# Reshaping a nanobody against glycerol dehydratase

The target is a glycerol dehydratase, or possibly one domain of it, from Eubacteriales Family XIII. Incertae Sedis.

Target sequence: MLISEGSKPAIMIHVNEKFGGENILDQICHGIEEEGIPYEVKVVNGRDHIAMAYEACQTSRLGVGIGITEGYIALHYEKLEAESPLFCISTHEDMEKIRSMGTNGARLVKRMPFKNLRE

Starting nanobody: QVQLQESGGGLVQAGGSLRLSCTASGRTSRIYEVGWFRQAPGKDREFVAAINFIIDYTDNAGSVKGRFTISRDNAKNTVYLQMNSLKPEDTAVYYCAAILVGVDSSPNEYDYWGQGTQVTVSS

This is the structural model for those sequences.
């Protein structure tokens, strides 16, 4: 793990093994790409999106992690307590909101105002 | 659970300055944002300023931009509102309020409120 393994600063995205929603992952990644921040995707053994996001942010040299399961997406930050992610939404939300989770991950890196996830 | 207590209000002449404090206790590690609001008699409560704890972004209402500055002291769990060049129309009860991190947080819904502190600006 490390600095890791990519050896470059990146937002870390953890997806669980049974994740079948490539559209969801694509939207999140596009949100990050549009903001110009590097990211890495890793398949992990987990069922808890919050725990996966927390581990991702602890591994990320940018301090930002995203955890994606079949049901939920969490965005986490290294300075937060493990049980308290920054944002969490259902995978059944509109694709625009799902993309905004990626966008907000990148905006956290840049210290820019977040997109509203409820509208 | 977070509890908020305002202090620093009072009577001041137009053109003067006051600094309001909002001290937080309880689960303060969960604070996402603190905002200041004010309400004059017979008027709706209005937004004054906010500071986001995650990215340290600040925002001010247009009516106070350039005159009021919001800031915080990490070590004291305290948010300040520095009010300069005060005008009689700034007379109001000032409230601080907080949003905590969470699954369904909303940037427009402050969950916790202080009791308020009176600011009176005389001419």
């Amino acid at each position: 793990m490390l600095i890791s393994e990519g050896s470059k600063p990146a937002i870390m995205i953890h997806v669980n093994e049974k994740f079948g929603g490539e559209n969801i992952l694509d939207q999140i990644c596009h949100g990050i790409e549009e903001e110009g921040i590097p990211y890495e995707v890793k398949v992990v053994n987990g069922r808890d999106h919050i725990a996966m996001a927390y581990e991702a942010c602890q591994t990320s040299r940018l301090g930002v992690g995203i955890g994606i399961t079949e049901g939920y997406i969490a965005l986490h930050y290294e300075k937060l307590e493990a049980e308290s992610p920054l944002f969490c939404i259902s995978t059944h939300e509109d694709m625009e909101k799902i993309r905004s989770m990626g966008t907000n991950g990148a905006r956290l890196v840049k210290r820019m105002p977040f997109k509203n996830l409820r509208e | 659970q977070v509890q908020l207590q305002e202090s620093g209000g009072g009577l001041v002449q137009a053109g003067g300055s006051l600094r309001l404090s909002c001290t937080a206790s309880g689960r303060t590690s969960r604070i996402y944002e603190v905002g200041w609001f004010r309400q004059a008699p017979g008027k709706d409560r209005e937004f004054v300023a906010a500071i986001n704890f995650i990215i340290d972004y600040t925002d001010n209402a247009g009516s106070v931009k350039g005159r009021f500055t919001i800031s915080r002291d990490n070590a004291k769990n305290t948010v300040y509102l520095q009010m300069n060049s005060l005008k009689p129309e700034d007379t109001a009860v000032y409230y601080c309020a907080a949003i905590l991190v969470g699954v369904d947080s909303s940037p427009n819904e402050y969950d916790y409120w202080g009791q308020g502190t009176q600011v009176t600006v005389s001419s």

The target's site combines strand residues, including Tyr77, Leu86, Phe87 and Cys88, with helical Leu108 and a loop spanning Arg111 to Arg118. The nanobody meets it through its binding loops, CDR1, CDR2 and CDR3. Numbering is sequential along each chain and follows no antibody scheme.

All structures and binding effects here are computed, so experiments might tell a different story. Each candidate is compared with the baseline, the best design so far.

## Ile54Val

What is your call on Ile54Val: keep, cut or indifferent?

Prediction: Cut; modelled binding worsens. In CDR2, Ile54 rests against target Tyr77 and Leu86. Valine, one carbon smaller, keeps only Tyr77, and binder Tyr32 also loses target Phe87. Thinner hydrophobic packing is a plausible cause.

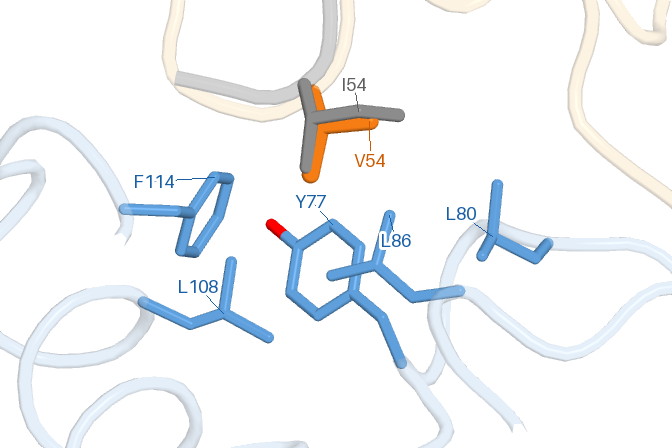
Ile54Val, with the old side chain gray, the new one orange, and target residues including Tyr77 and Leu86 blue. Dashes in these pictures mark polar contacts in a single prediction; the text goes by what most predictions agree on, which may be fewer bonds.

## Tyr32Asp and Tyr57Arg

What do Tyr32Asp and Tyr57Arg do to the interaction?

Prediction: They are expected to loosen it greatly. Tyr32 in CDR1 lies against target Leu86, Phe87 and Phe114, and Tyr57 in CDR2 against target Pro113. The candidate cannot be placed reliably. Charges probably suit these nonpolar surfaces poorly, though neither replacement is tested alone.

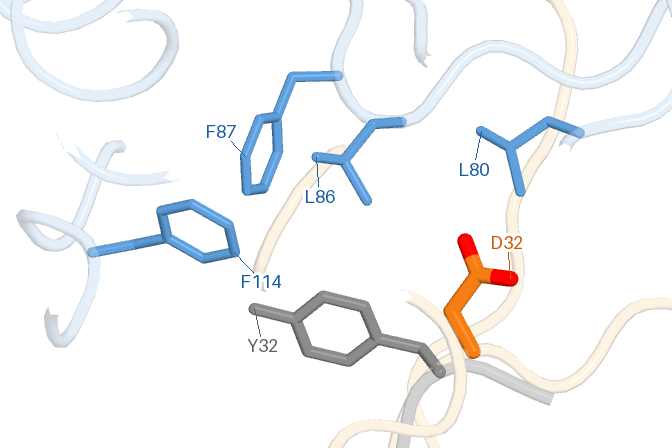
Tyr32Asp beside target Leu86, Phe87 and Phe114.

## Ser106Gly

Does Ser106Gly hurt binding?

Prediction: Yes, it hurts computed binding. Ser106 in CDR3 leans on target Arg118, which glycine only grazes, and binder Tyr32 loses target Phe87. Removing the side chain may cost both a contact and some loop stiffness.

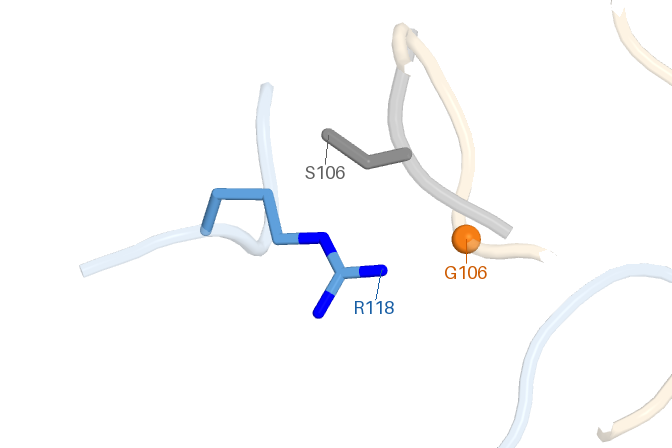
Ser106Gly near target Arg118, with the old binder laid onto the new pose.

## Ile99Arg and Asn108Gly

Keep, cut or indifferent: how do you call Ile99Arg with Asn108Gly?

Prediction: Keep; predicted binding improves, and both CDR3 replacements enter the baseline. Ile99 has no stable contact, whereas arginine brushes target Asn116. Asn108 only skims target Glu119, whereas glycine hydrogen-bonds through its backbone to target Asn116.

Binder Val101 now meets target Leu80 and Leu86, and binder Ser105 bonds to the Leu86 backbone, although binder Ile54 loses that leucine. CDR3 seems to settle more closely, but the credit belongs to the pair.

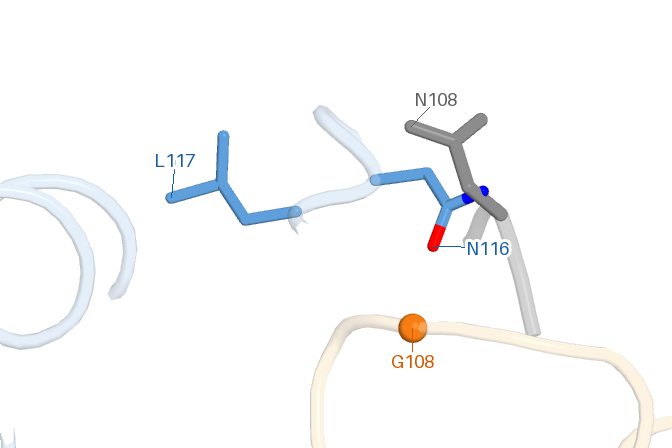
Asn108Gly near target Asn116 and Leu117, with the old binder laid onto the new pose.

## Tyr32Thr

What does Tyr32Thr do to the interaction?

Prediction: It loosens the modelled interaction sharply. Tyrosine covers target Leu86, Phe87 and Phe114, while threonine holds nothing steadily. Binder Val101 loses target Leu86, and binder Ser106 loses its baseline hydrogen bond to target Lys97. New contacts, such as binder Arg99 on target Phe87, apparently cannot replace the broad aromatic ring.

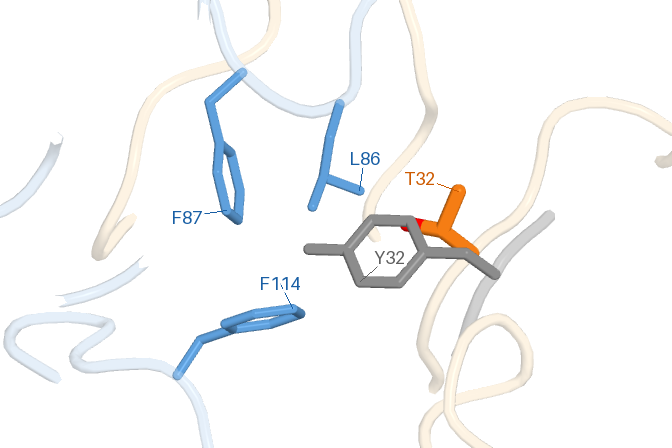
Tyr32Thr beside target Leu86, Phe87 and Phe114.

## Gly102Glu

Does Gly102Glu hurt binding?

Prediction: Yes, predicted binding suffers badly. Gly102 in CDR3 forms a backbone-to-backbone hydrogen bond with target Pro85. With glutamate, no dependable arrangement emerges. The loop may need a backbone shape that glycine adopts more easily than other residues.

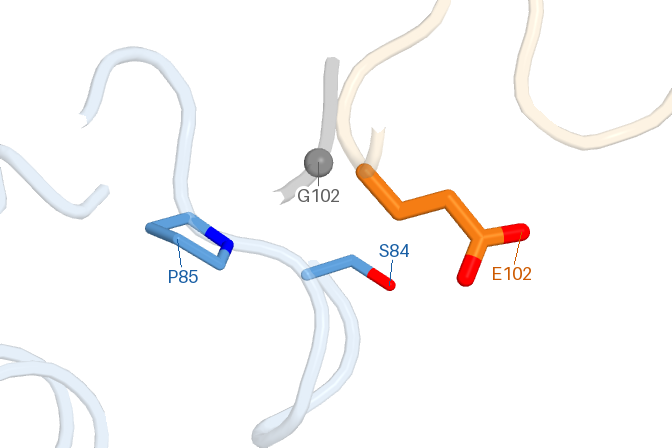
Gly102Glu beside target Ser84 and Pro85.

## Gly102Phe

What is your call on Gly102Phe: keep, cut or indifferent?

Prediction: Cut; computed binding is far worse. Phenylalanine retains the backbone bond to target Pro85, adds one to Leu86, and presses against Ile50, Pro85 and Cys88. However, binder Ser105 loses its hydrogen bonds to target Leu86 and Cys88 and its contact with Phe87. The local gain seems to displace a more valuable part of the loop.

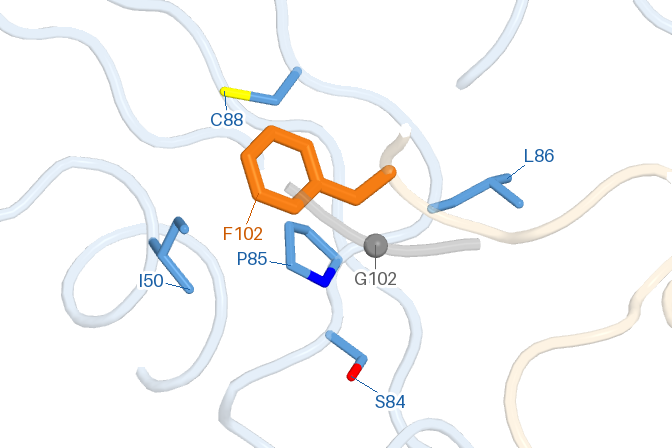
Gly102Phe among target Ile50, Pro85, Leu86 and Cys88.

## Ser106Asn and Gly108Asn

How do Ser106Asn and Gly108Asn affect the interaction?

Prediction: They are expected to loosen it. Binder position 106 gives up its bond to target Lys97 and finds no lasting partner. Position 108 trades its bond to target Asn116 for packing and a hydrogen bond with Arg118. Binder Tyr32 also loses target Phe114, and binder Ser105 loses target Leu86 and Phe87. Either replacement could be responsible.

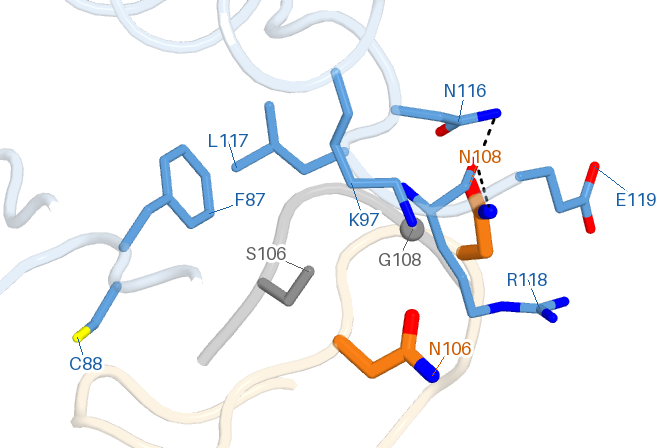
Ser106Asn and Gly108Asn near target Lys97, Asn116 and Arg118.

## Ile54Pro

Does Ile54Pro hurt binding?

Prediction: Yes, modelled binding falls steeply. Binder Ile54 sits against target Tyr77, while the proline candidate has no trustworthy placement. Proline restricts the backbone and removes its amide hydrogen, which may distort CDR2.

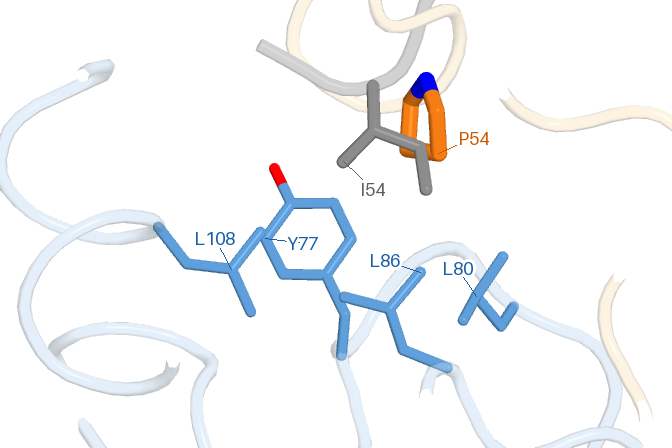
Ile54Pro near target Tyr77, Leu80 and Leu86.

## Ile55Glu

Keep, cut or indifferent: where does Ile55Glu fall?

Prediction: Cut; predicted binding worsens greatly. Ile55 in CDR2 nestles against target Leu108, Arg111 and Met112. With glutamate, the complex is too uncertain to read. Despite the nearby arginine, this patch probably favors nonpolar packing, since burying a carboxylate is costly.

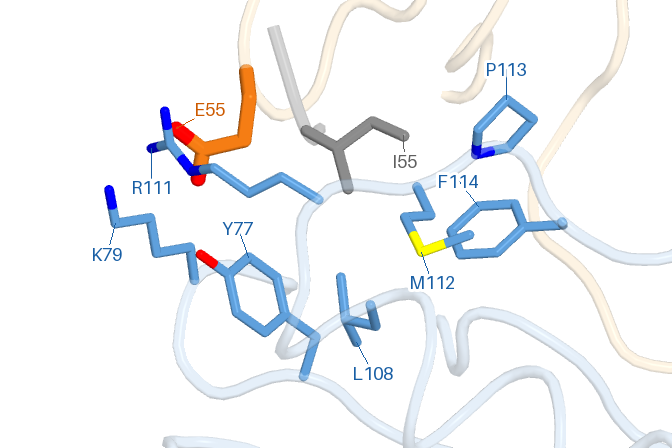
Ile55Glu near target Leu108, Arg111 and Met112, with the candidate laid onto the earlier pose.

## Arg99Thr

What does Arg99Thr do to the interaction?

Prediction: It loosens the computed interaction severely. Arginine only brushes target Asn116, and threonine has no steady partner, so direct contacts do not explain the size of the drop. Elsewhere, binder Tyr32 loses target Phe114 and binder Ser105 loses target Phe87 and Cys88, while binder Pro107 gains target Asn116 and Leu117. Arginine may support the loop's shape indirectly.

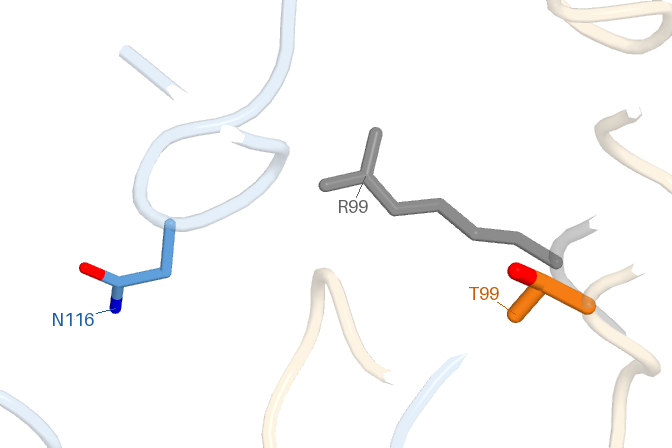
Arg99Thr near target Asn116.

## Ser106Tyr

Does Ser106Tyr hurt binding?

Prediction: No, expected binding is essentially unchanged, and the baseline retains serine. Tyrosine exchanges the hydrogen bond to target Lys97 for packing against Ile89. Binder Pro107 shifts from target Met101 to Leu117, and binder Tyr32 loses target Leu86. Gains and losses appear to cancel.

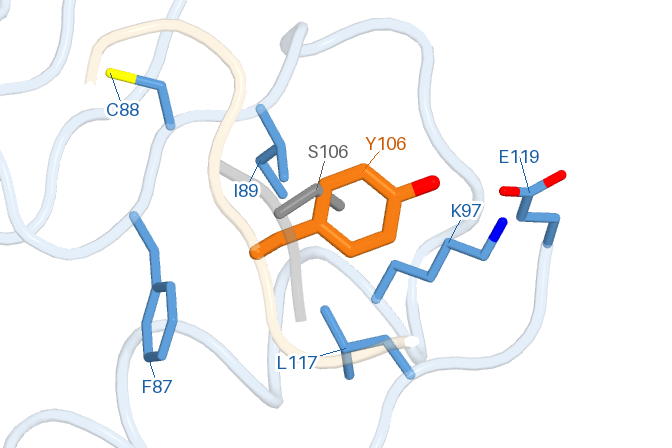
Ser106Tyr near target Ile89, Lys97 and Leu117.

## Val103Pro

What is your call on Val103Pro: keep, cut or indifferent?

Prediction: Keep; modelled binding improves, and Pro103 joins the baseline. Valine at this CDR3 position rests on target Ile50, whereas proline lightly touches Ile50, Glu83, Pro85 and Cys88. Binder Ser105 loses target Phe87. These contacts do not explain the gain, but proline may hold the loop in a suitable shape.

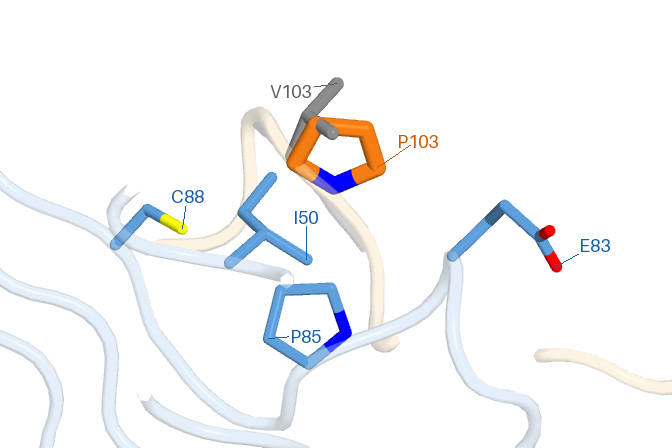
Val103Pro among target Ile50, Glu83, Pro85 and Cys88.

## Gly102Phe and Glu109Tyr

How do Gly102Phe and Glu109Tyr affect the interaction?

Prediction: They are expected to loosen it greatly. Phenylalanine again adds packing against target Ile50, Pro85 and Cys88. Tyr109 in CDR3 lies against target Arg118, which glutamate scarcely reaches. Yet binder Ser105 loses its bonds to target Leu86 and Cys88, and binder Pro107 loses target Phe87. This resembles Gly102Phe alone, suggesting that tyrosine offers no rescue.

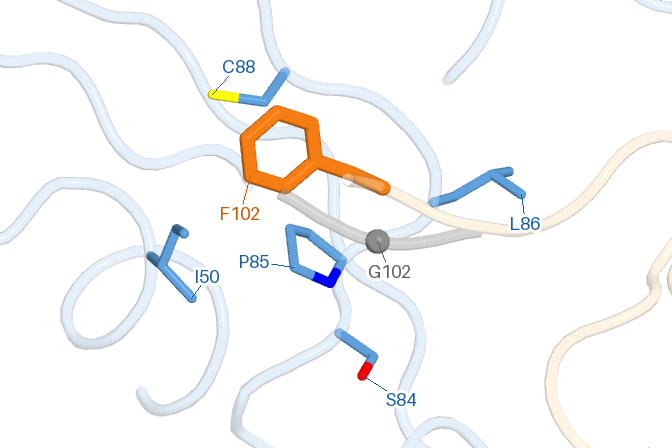
Gly102Phe beside target Ile50, Pro85, Leu86 and Cys88.

## Val101Trp and Pro107Leu

Do Val101Trp and Pro107Leu hurt binding?

Prediction: Yes, computed binding is far weaker. In the baseline CDR3, Val101 fits against target Leu80 and Leu86, and Pro107 against target Phe87. The candidate yields no reliable complex. Both replacements stay hydrophobic, so extra bulk or lost proline rigidity may be responsible.

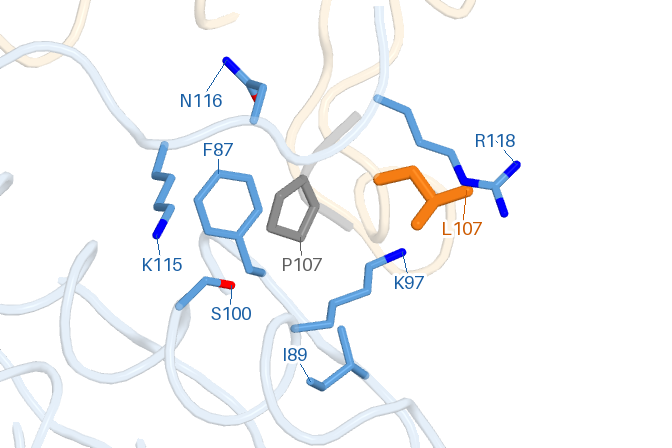
Pro107Leu near target Phe87, Ile89 and Lys97, with the candidate laid onto the earlier pose.

## Ile54Glu and Gly108Leu

Keep, cut or indifferent: how do you call Ile54Glu with Gly108Leu?

Prediction: Cut; predicted binding is much worse. Binder Ile54 contacts target Tyr77, and binder Gly108 bonds to target Asn116, but the candidate's placement is uncertain. Charge beside the aromatic ring or crowding at the glycine could each contribute.

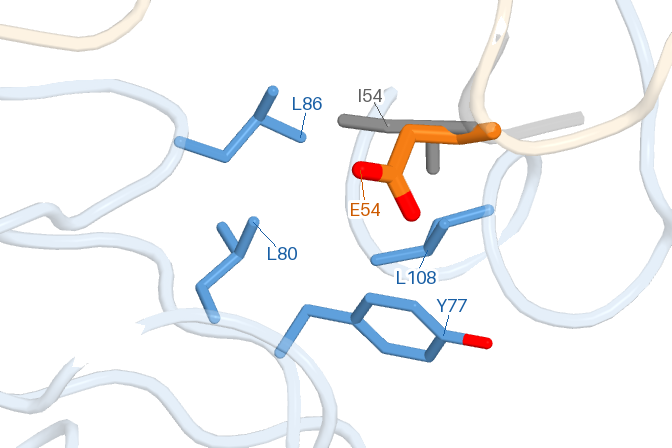
Ile54Glu near target Tyr77 and Leu86, with the candidate laid onto the earlier pose.

## Ile54Phe and Gly102Ser

What do Ile54Phe and Gly102Ser do to the interaction?

Prediction: They loosen the modelled interaction drastically. The original residues engage target Tyr77 and Pro85, respectively, and the new contacts cannot be assigned with confidence. Phenylalanine may be too large, or even serine may disturb the glycine's backbone shape; the pair cannot tell us which.

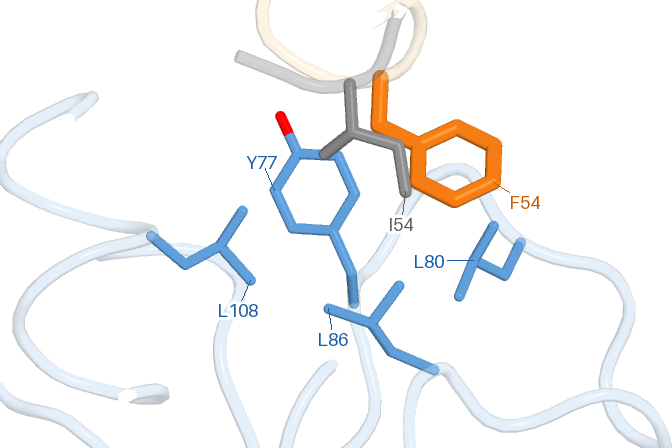
Ile54Phe near target Tyr77, Leu80 and Leu86.

## Val101Gln and Gly102His

Do Val101Gln and Gly102His hurt binding?

Prediction: Yes, expected binding drops heavily. Glutamine puts a polar group where valine meets target Leu80 and Leu86, and histidine adds bulk where glycine bonds to target Pro85. No convincing arrangement results, and either mismatch could matter.

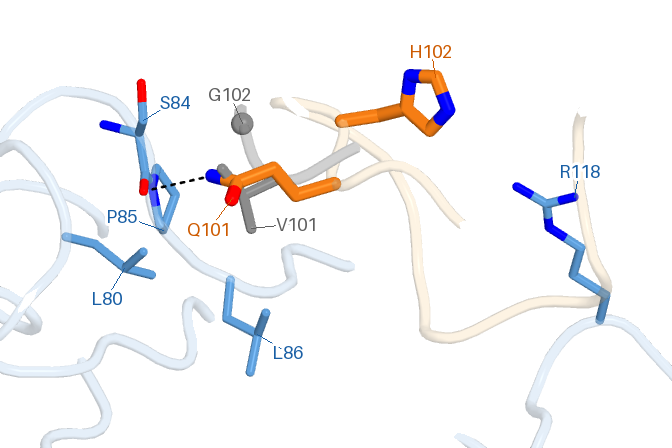
Val101Gln and Gly102His near target Leu80, Pro85 and Leu86.

## What this target wants

The best design carries Ile99Arg, Val103Pro and Asn108Gly. It is predicted to bind far better than the starting nanobody, with a confidently modelled interface.

Final nanobody: QVQLQESGGGLVQAGGSLRLSCTASGRTSRIYEVGWFRQAPGKDREFVAAINFIIDYTDNAGSVKGRFTISRDNAKNTVYLQMNSLKPEDTAVYYCAARLVGPDSSPGEYDYWGQGTQVTVSS

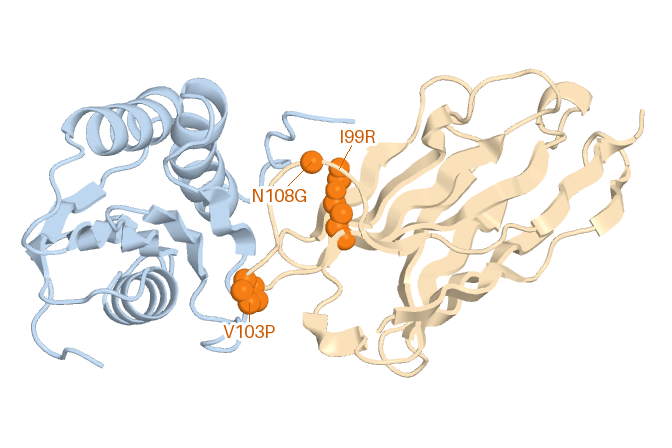
The final complex, with the target pale blue, the binder pale orange and the side chains that differ from the start as orange spheres.

The predictions favor well-fitted hydrophobic side chains: aromatic Tyr32 on target Leu86, Phe87 and Phe114; Ile54 on target Tyr77; and Ile55 on target Leu108, Arg111, Met112 and Phe114. Binder Tyr57, Val101 and Pro107 extend this packing, although none is tested alone.

In CDR3, they favor backbone hydrogen bonding, with binder Gly102 on target Pro85, binder Ser105 on target Leu86 and Cys88, and binder Gly108 on target Asn116. Binder Arg99 and Pro103 are preferred despite their light contacts, perhaps for shaping the loop. Position 106 accepts serine or tyrosine, each of which finds a partner.

The predictions argue against charge on the hydrophobic patches, smaller side chains at binder positions 32 and 54, any side chain at 102, and extra packing gained at the expense of Ser105's hydrogen bonds.